# Editing a minibinder against the copper chaperone PCu(A)C

The target was the copper chaperone PCu(A)C from Alphaproteobacteria.

Target sequence: MRSNILIAAAAAFPLITTGAVAHGTSADHHASNQEVTETTADHHAVEAGDLRIAHPRVRAMLPGQPSGGGYMVIENTGSDDDRLLTLTSPRAGKVEVHTMEMNNDVMVMRPVKGGLTIPAGETVTLEPGGLHVMFMQVEKGFQEGESIPLTLEFEKAGKVDLELTAGPARGSASDTGHSH

Starting binder: GYIYKFRYEDEDEDLYIDFEYDEDRDILRVIRYKGDEVVEIDPEHGLTYLEFEILYSFLMYFRRELRRRRQ

Structure prediction before any mutation:
Amino acid sequence: MRSNILIAAAAAFPLITTGAVAHGTSADHHASNQEVTETTADHHAVEAGDLRIAHPRVRAMLPGQPSGGGYMVIENTGSDDDRLLTLTSPRAGKVEVHTMEMNNDVMVMRPVKGGLTIPAGETVTLEPGGLHVMFMQVEKGFQEGESIPLTLEFEKAGKVDLELTAGPARGSASDTGHSH
Amino acid sequence: GYIYKFRYEDEDEDLYIDFEYDEDRDILRVIRYKGDEVVEIDPEHGLTYLEFEILYSFLMYFRRELRRRRQ
């Protein structure tokens, strides 16, 4: 009766950013302009205990898309392991971390159980096509430019509140052109 | 040709879903399990939202692999 199952076949780019490298504060520039239009400098990295969380972001959701993807980089600068135990957002009924791995020529996806370990002195990267945050039971899809709240609870660092900026639904409107 | 295999596993929920793409026949099969029983996709009922999410992630990977193999 209806063909409602058509999958968007658009070329999907992972939202991988090259790290921001430009410093706007080295000379006589512009402390004023960098924070005015957005608080990206405030969201560049969020520090909590020994953890540093960088590039927290989501993709905007296409109409009819049932779930959203979230990404970030978590660095543990301390001498002890930490563990991401739970994720919550008022924008989703359920928020989980999923893994993907190849096993004997089969791609296997699993939810992370028992928390995601952030080993001492290491960096854990959540990115499209790999380890990532999944927002499920999302009633109001994420719009490009929107700030999406996410609360992380770490075993050692405790609760961390993030604001994830929604980028384009696909492709990369990254800041590569911004930083040269 | 090649048959691409993708599997979703959630042991706690007893949820296992297999996707198989047969490159030569250009056919994608979706195989659901309920406990030990296979449940085939009924064309009239479609996919759940979770199955759609999983398939979407799978298709993104497969498109990359299909392009690579056709070279």
């Amino acid at each position: 009766m209806r063909s409602n199952i058509l999958i968007a076949a658009a070329a999907a780019f992972p939202l991988i950013t090259t790290g921001a490298v430009a410093h706007g504060t080295s000379a006589d520039h512009h402390a004023s302009n960098q924070e005015v239009t957005e608080t990206t400098a405030d969201h560049h990295a969020v520090e909590a205990g020994d953890l540093r969380i960088a590039h927290p972001r989501v993709r905007a959701m296409l109409p009819g898309q049932p779930s959203g993807g979230g990404y970030m980089v978590i660095e543990n600068t301390g001498s002890d392991d930490d563990r991401l135990l739970t994720l919550t957002s008022p924008r989703a009924g359920k928020v989980e971390v999923h893994t993907m791995e190849m096993n004997n020529d089969v791609m296997v996806m699993r939810p992370v159980k028992g928390g995601l370990t952030i080993p001492a002195g290491e960096t854990v990267t959540l990115e499209p096509g790999g380890l990532h945050v999944m927002f499920m039971q999302v009633e109001k899809g994420f719009q490009e430019g929107e700030s999406i709240p996410l609360t992380l609870e770490f075993e050692k660092a405790g609760k961390v509140d993030l604001e994830l900026t929604a980028g384009p639904a696909r492709g990369s409107a990254s800041d590569t052109g911004h930083s040269h | 040709g090649y048959i691409y295999k993708f599997r979703y596993e959630d042991e706690d929920e007893d949820l296992y879903i297999d996707f198989e793409y047969d490159e030569d026949r250009d056919i994608l099969r979706v195989i659901r399990y309920k406990g030990d029983e296979v449940v085939e996709i009924d064309p009239e009922h479609g996919l759940t939202y979770l199955e759609f999410e999983i398939l979407y992630s799978f298709l993104m990977y497969f498109r990359r692999e299909l392009r690579r193999r056709r070279q």

Every structure here was predicted, and every binding outcome was inferred from those models rather than measured.

## Trial 1: Tyr49Leu/Phe52Val

Tyr49Leu/Phe52Val, in the binder's helix, was predicted to be beneficial and became the best design so far. Both aromatic rings had rested against target Pro66. In the shifted pose, Val52 kept that contact while Leu49 only grazed target Gln137. Smaller hydrophobic groups may have let the helix settle better against the target's loop, though neither edit was tested alone.

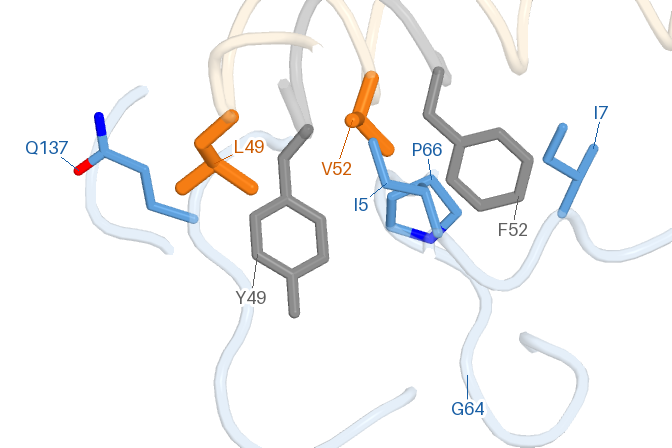
Tyr49Leu/Phe52Val near target Pro66 and Gln137, with old side chains gray, new ones orange and target residues blue. Throughout, dashed lines are the polar contacts of just the one model drawn; the discussion ignores those that don't recur across predictions.

## Trial 2: Glu9Tyr/Arg32Lys

Predicted binding was sharply reduced by Glu9Tyr/Arg32Lys, and no reliable pose emerged. Glu9, in the binder's first strand, had contacted target Val108, paired its backbone with target Met109 and formed a salt bridge with target Arg110. Binder Arg32, in the third strand, had no consistent contact, making the lost negative charge the likelier cause.

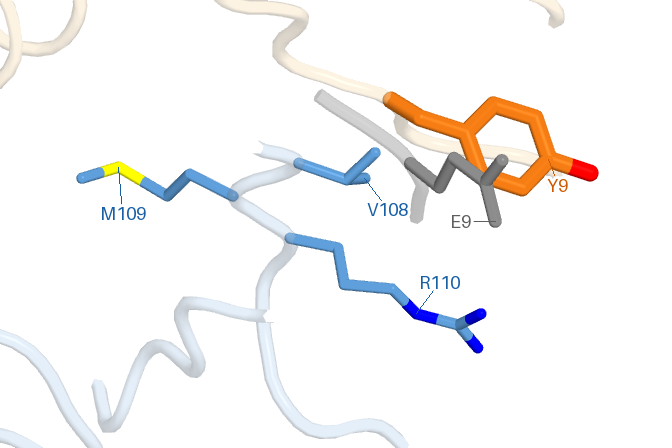
Glu9Tyr beside target Val108, Met109 and Arg110.

## Trial 3: Leu47Tyr

Leu47Tyr, in a binder loop, was predicted to be highly damaging. Neither side chain steadily engaged the target, yet the pose moved. Binder Phe6 lost target Met109 and binder Tyr61 lost target Met102, while binder Phe58 gained target Met100 and Met109. The effect was presumably indirect, since local contacts did not explain it.

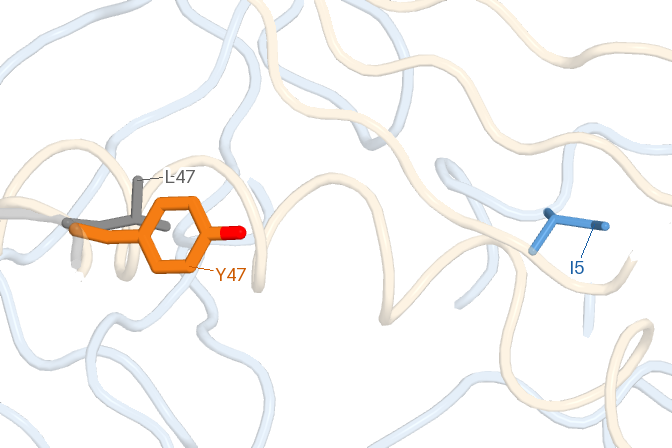
Leu47Tyr shown with target Ile5.

## Trial 4: Ile54Met/Arg64Trp

The helix edits Ile54Met/Arg64Trp were predicted to be strongly deleterious. Met54 turned light contacts with target Met109 and Met134 into closer packing. Arg64 had skimmed target Pro128 and Gly129, whereas Trp64 lay against target Pro14 and His180, hydrogen bonding to the latter. These added contacts did not account for the loss, although accommodating the new side chains may have displaced the helix unfavorably.

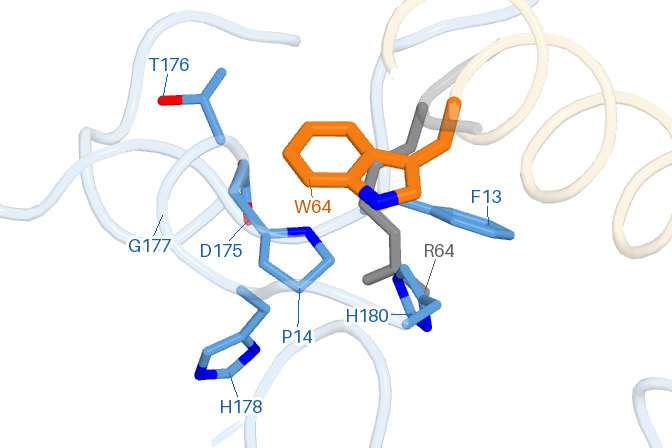
Arg64Trp among target Phe13, Pro14 and His180.

## Trial 5: Glu9Tyr/Phe62Ile

With Glu9Tyr/Phe62Ile, predicted binding was greatly reduced. Tyr9 retained the backbone hydrogen bond to target Met109 and still touched target Arg110, but the salt bridge and the contact with target Val108 disappeared. Binder position 62, in the helix, had no steady partner before or after. Together with trial 2, this suggested that backbone pairing could not make up for the missing glutamate.

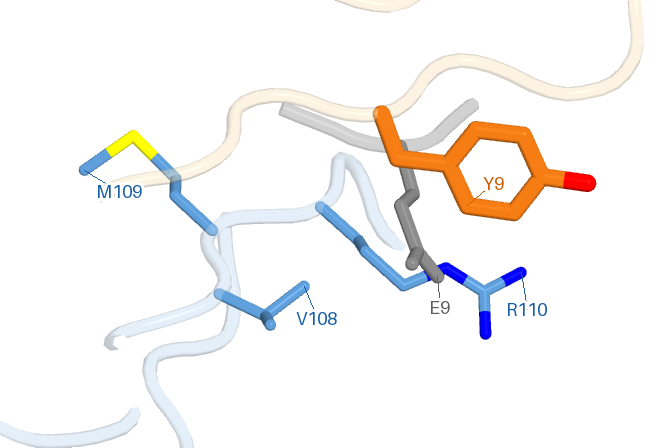
Glu9Tyr alongside target residues Val108 to Arg110.

## Trial 6: Glu53Lys/Leu55Val

Glu53Lys/Leu55Val was predicted to be very damaging, leaving the binder's placement uncertain. From the helix, Glu53 had nestled against target Pro66, Ser67 and Met136 and hydrogen bonded to the backbone of target Gln137. Lysine's charged amine cannot accept a hydrogen bond as a carboxylate does. Leu55 had no stable target contact, but valine could also have weakened the helix.

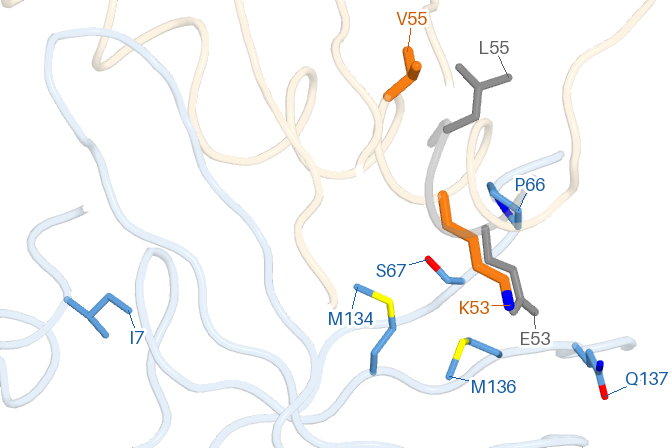
Glu53Lys/Leu55Val with target Pro66, Ser67, Met136 and Gln137.

## Trial 7: Leu49Phe/Glu53Asp

Leu49Phe/Glu53Asp was predicted to be severely deleterious and gave no dependable complex. Aspartate kept the charge at binder position 53 but may have been too short to reach the backbone of target Gln137. Phe49 also restored an aromatic ring where trial 1 had removed one, so either edit could have contributed.

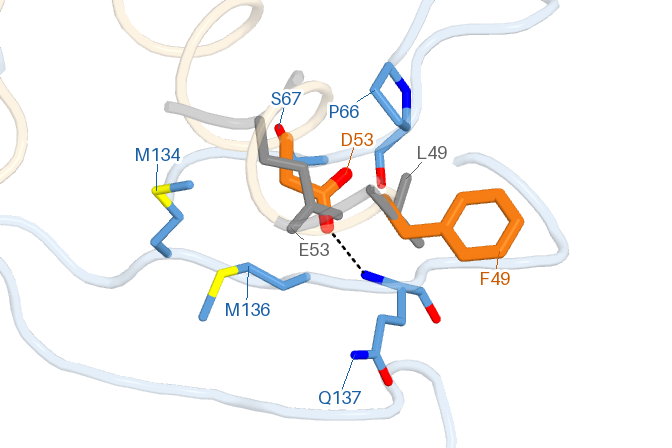
Leu49Phe/Glu53Asp near target Pro66, Ser67 and Gln137.

## Trial 8: Tyr2Asn

Predicted binding was reduced by Tyr2Asn, in the binder's N-terminal loop. Tyr2 had brushed target Asp105, and Asn2 found no lasting partner. As in trial 3, the pose shifted: binder Phe58 met the target's methionines, while binder Phe6 and Tyr61 lost target Met109 and Met102, respectively. The tyrosine may have helped position the neighboring strand.

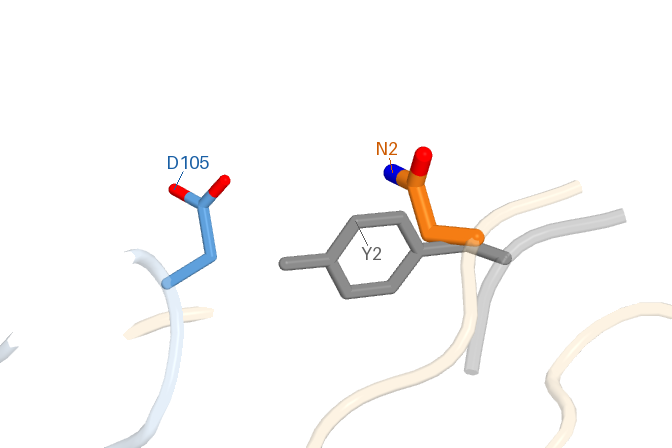
Tyr2Asn next to target Asp105.

## Trial 9: Phe6Val/Arg7Leu

Phe6Val/Arg7Leu, in the first strand, was predicted to be highly damaging, and the binder could not be placed reliably. Phe6 had lain against target Met107 and Met109, while Arg7 paired with their backbones. Leucine can in principle make the same backbone bonds, so losing the ring seemed the more direct explanation, though the edits were not separated.

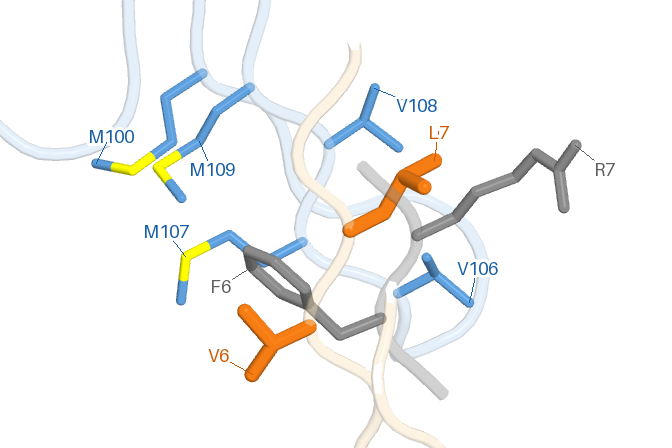
Phe6Val/Arg7Leu with target Met100, Met107 and Met109.

## Trial 10: Glu53Tyr/Tyr56Lys

Predicted binding was markedly reduced by the helix edits Glu53Tyr/Tyr56Lys, and the binder adopted a different pose. Tyr53 touched target Ser67 and Met134 but lacked the hydrogen bond to target Gln137. Tyr56 had covered target Gln65 and Pro66 and hydrogen bonded to that glutamine, which Lys56 scarcely reached. Both changes probably loosened the helix's hold on these loops.

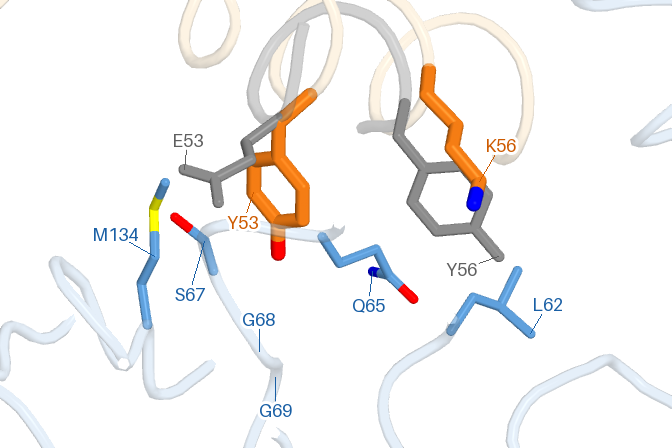
Glu53Tyr/Tyr56Lys near target Gln65, Ser67 and Met134, with the old binder laid onto the new pose.

## Trial 11: Lys5Tyr/Phe6Trp

Lys5Tyr/Phe6Trp was predicted to be strongly deleterious, with no trustworthy pose. Lys5 had rested on target Val106 and paired with the backbone of target Met107, beside the methionine contacts of Phe6. Larger rings may have crowded the paired strands. Keeping position 6 aromatic was not enough in this combination.

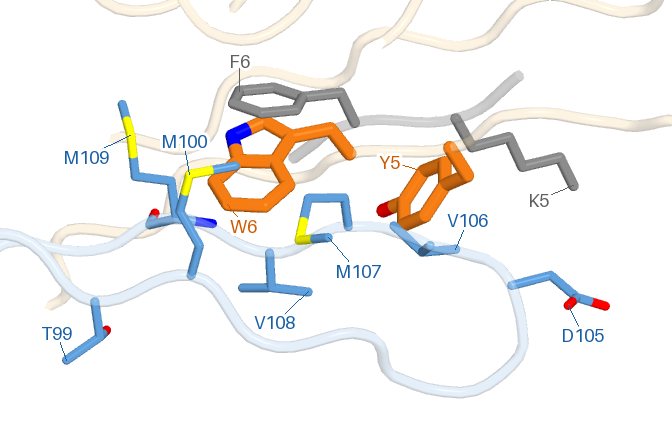
Lys5Tyr/Phe6Trp near target Val106, Met107 and Met109, with the variant laid onto the earlier design's pose.

## Trial 12: Leu59Lys

Leu59Lys, in the helix, was predicted to be advantageous and joined the trial 1 edits in the best design so far. Neither residue made a steady target contact. As the pose shifted, binder Phe58 gained target Met100, Met107 and Met109, and binder Phe6 lost target Met109. Similar exchanges had accompanied losses in trials 3 and 8, so the contacts left this gain unexplained. Lysine may simply have suited an exposed position.

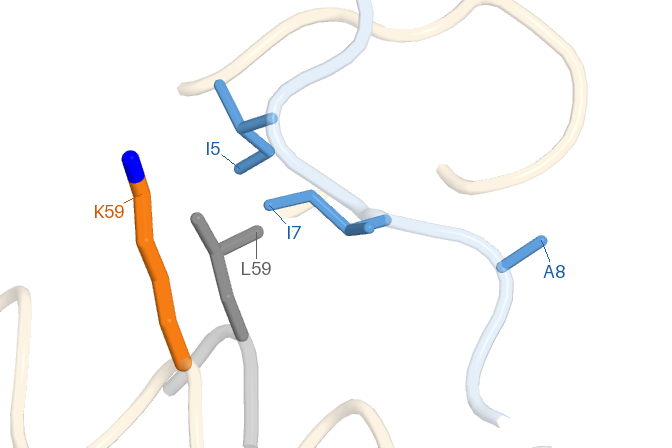
Leu59Lys shown with target Ile5, Ile7 and Ala8.

## Trial 13: Lys59Tyr

Lys59Tyr was predicted to be very damaging. Unlike the lysine, Tyr59 engaged target Leu6, Ala9 and Phe13. However, binder Glu53 lost target Pro66, Met136 and its hydrogen bond to target Gln137, and binder Asp10 approached the like charge of target Glu96. The ring may have drawn the binder out of position, a cost that a new salt bridge between binder Glu13 and target Lys94 did not offset.

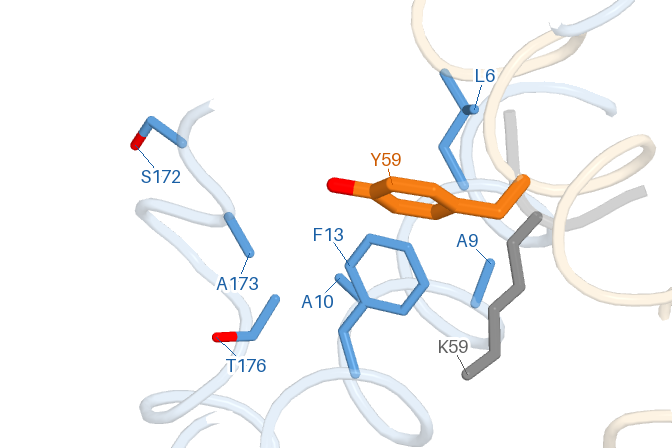
Lys59Tyr near target Leu6, Ala9 and Phe13, with the old binder laid onto the new pose.

## Trial 14: Phe62Ile/Arg63Glu

Predicted binding was improved by Phe62Ile/Arg63Glu, and both helix edits were carried forward. Arg63 had sat near the positive charge of target Arg59, whereas Glu63 lay against target Ile16. Position 62 merely traded a glancing contact with target Leu6 for one with target Leu15. Binder Phe6 also gained target Met100 and Met109 as binder Phe58 withdrew. Relief of charge repulsion was a plausible cause, although Arg63Glu was never tested alone.

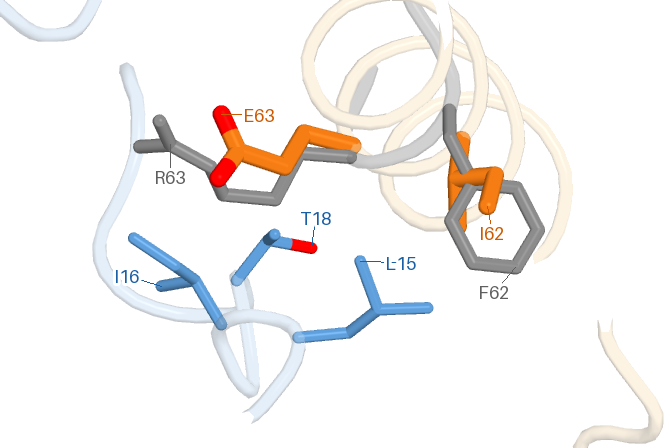
Phe62Ile/Arg63Glu near target Leu15, Ile16 and Thr18, with the old binder laid onto the new pose.

## Trial 15: Phe6Leu/Glu9Lys

Phe6Leu/Glu9Lys was predicted to be highly deleterious. Leu6 kept target Met107 and Met109 but no longer reached target Met100. Lys9 preserved the backbone pairing, yet placed a positive charge beside target Arg110 where the salt bridge had been. Binder Glu53 also lost its bond to target Gln137. Repulsion and thinner packing probably both mattered.

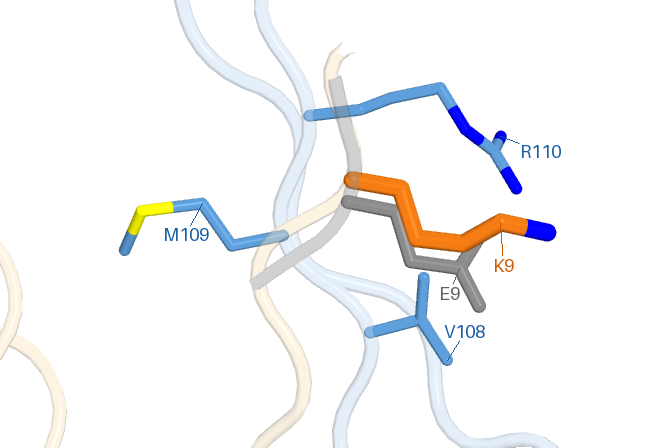
Glu9Lys beside target Val108, Met109 and Arg110.

## Trial 16: Phe6Ile/Tyr61Ser

Predicted binding was greatly reduced with Phe6Ile/Tyr61Ser. Ile6 only skimmed target Val106 and Met107, giving up the phenylalanine's close fit among the methionines. On the helix, Tyr61 had covered target Met102 and Met107, while Ser61 contacted target Met100 instead. Flexible, polarizable methionines fit well around aromatic rings, so removing both rings likely left this patch poorly covered.

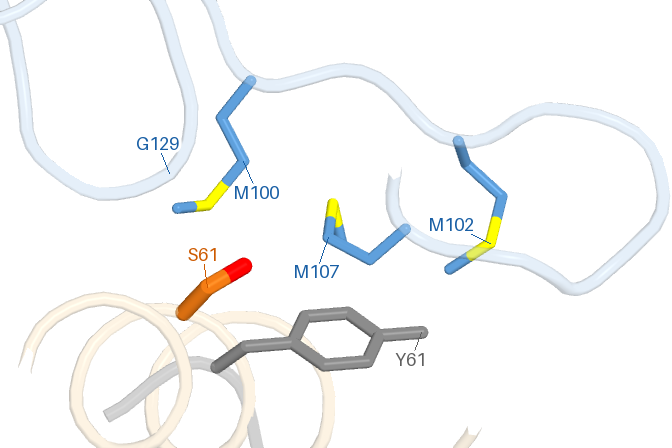
Tyr61Ser among target Met100, Met102 and Met107.

## Trial 17: Lys59Leu/Arg64Glu

Lys59Leu/Arg64Glu was predicted to be deleterious and was not kept. In the best design so far, Lys59 had come to rest on target Phe13, and Arg64 on target Pro128. Neither replacement held a steady contact. The long lysine and arginine side chains may have supplied useful reach from the helix, and the result agreed with trial 12's preference for lysine over leucine.

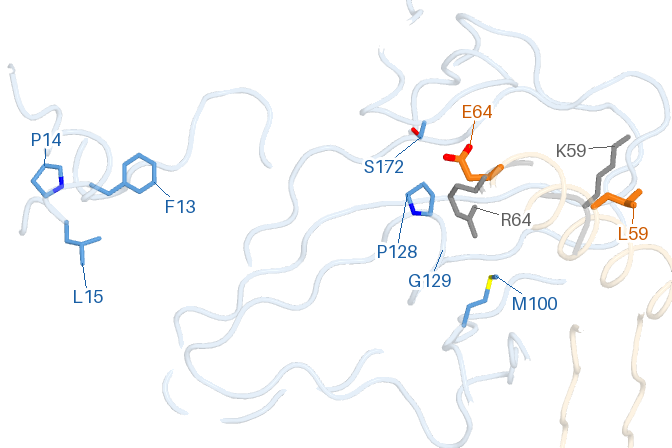
Lys59Leu/Arg64Glu with target Phe13, Pro128 and Gly129.

## The best design overall

The best design came from trial 14 and carried Tyr49Leu/Phe52Val/Leu59Lys/Phe62Ile/Arg63Glu. Its predicted binding was greatly improved over the start, and its interface was modelled with confidence.

Final binder: GYIYKFRYEDEDEDLYIDFEYDEDRDILRVIRYKGDEVVEIDPEHGLTLLEVEILYSFKMYIERELRRRRQ

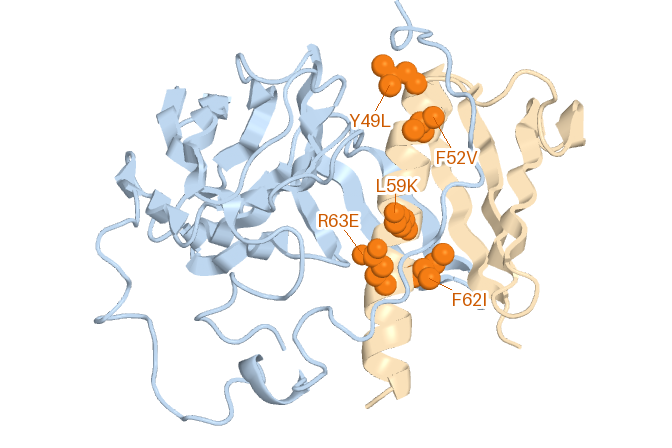
The whole final complex, with the target pale blue, the binder pale orange and side chains that differ from the start as orange spheres.

## What this target wants from a binder

The predictions favored a binder strand that paired, through the backbones of Lys5, Arg7 and Glu9, with target Met107 and Met109. Acidic side chains complemented the nearby positive charges: binder Glu9 bridged to target Arg110, and binder Asp10 and Asp12 to target Lys113. Binder Phe6, Tyr8 and Tyr61 supplied aromatic cover for the methionine-rich surface.

Along the binder's helix, the models favored modest aliphatic residues at 49 and 52 beside target Pro66, glutamate at 53 to reach the backbone of target Gln137, and tyrosine at 56 against target Gln65. Lysine was preferred at 59, as was the combination of Ile62 and Glu63, which removed a positive charge near target Arg59.

Every variant that replaced binder Phe6, Glu9 or Glu53 was predicted to bind far more poorly, although each carried a second edit. The predictions also argued against adding large rings at binder positions 47, 59 or 64, and against trimming binder Tyr2 to asparagine. Extra contacts alone were a poor guide, and even edits with little direct target contact could shift the whole modelled interface.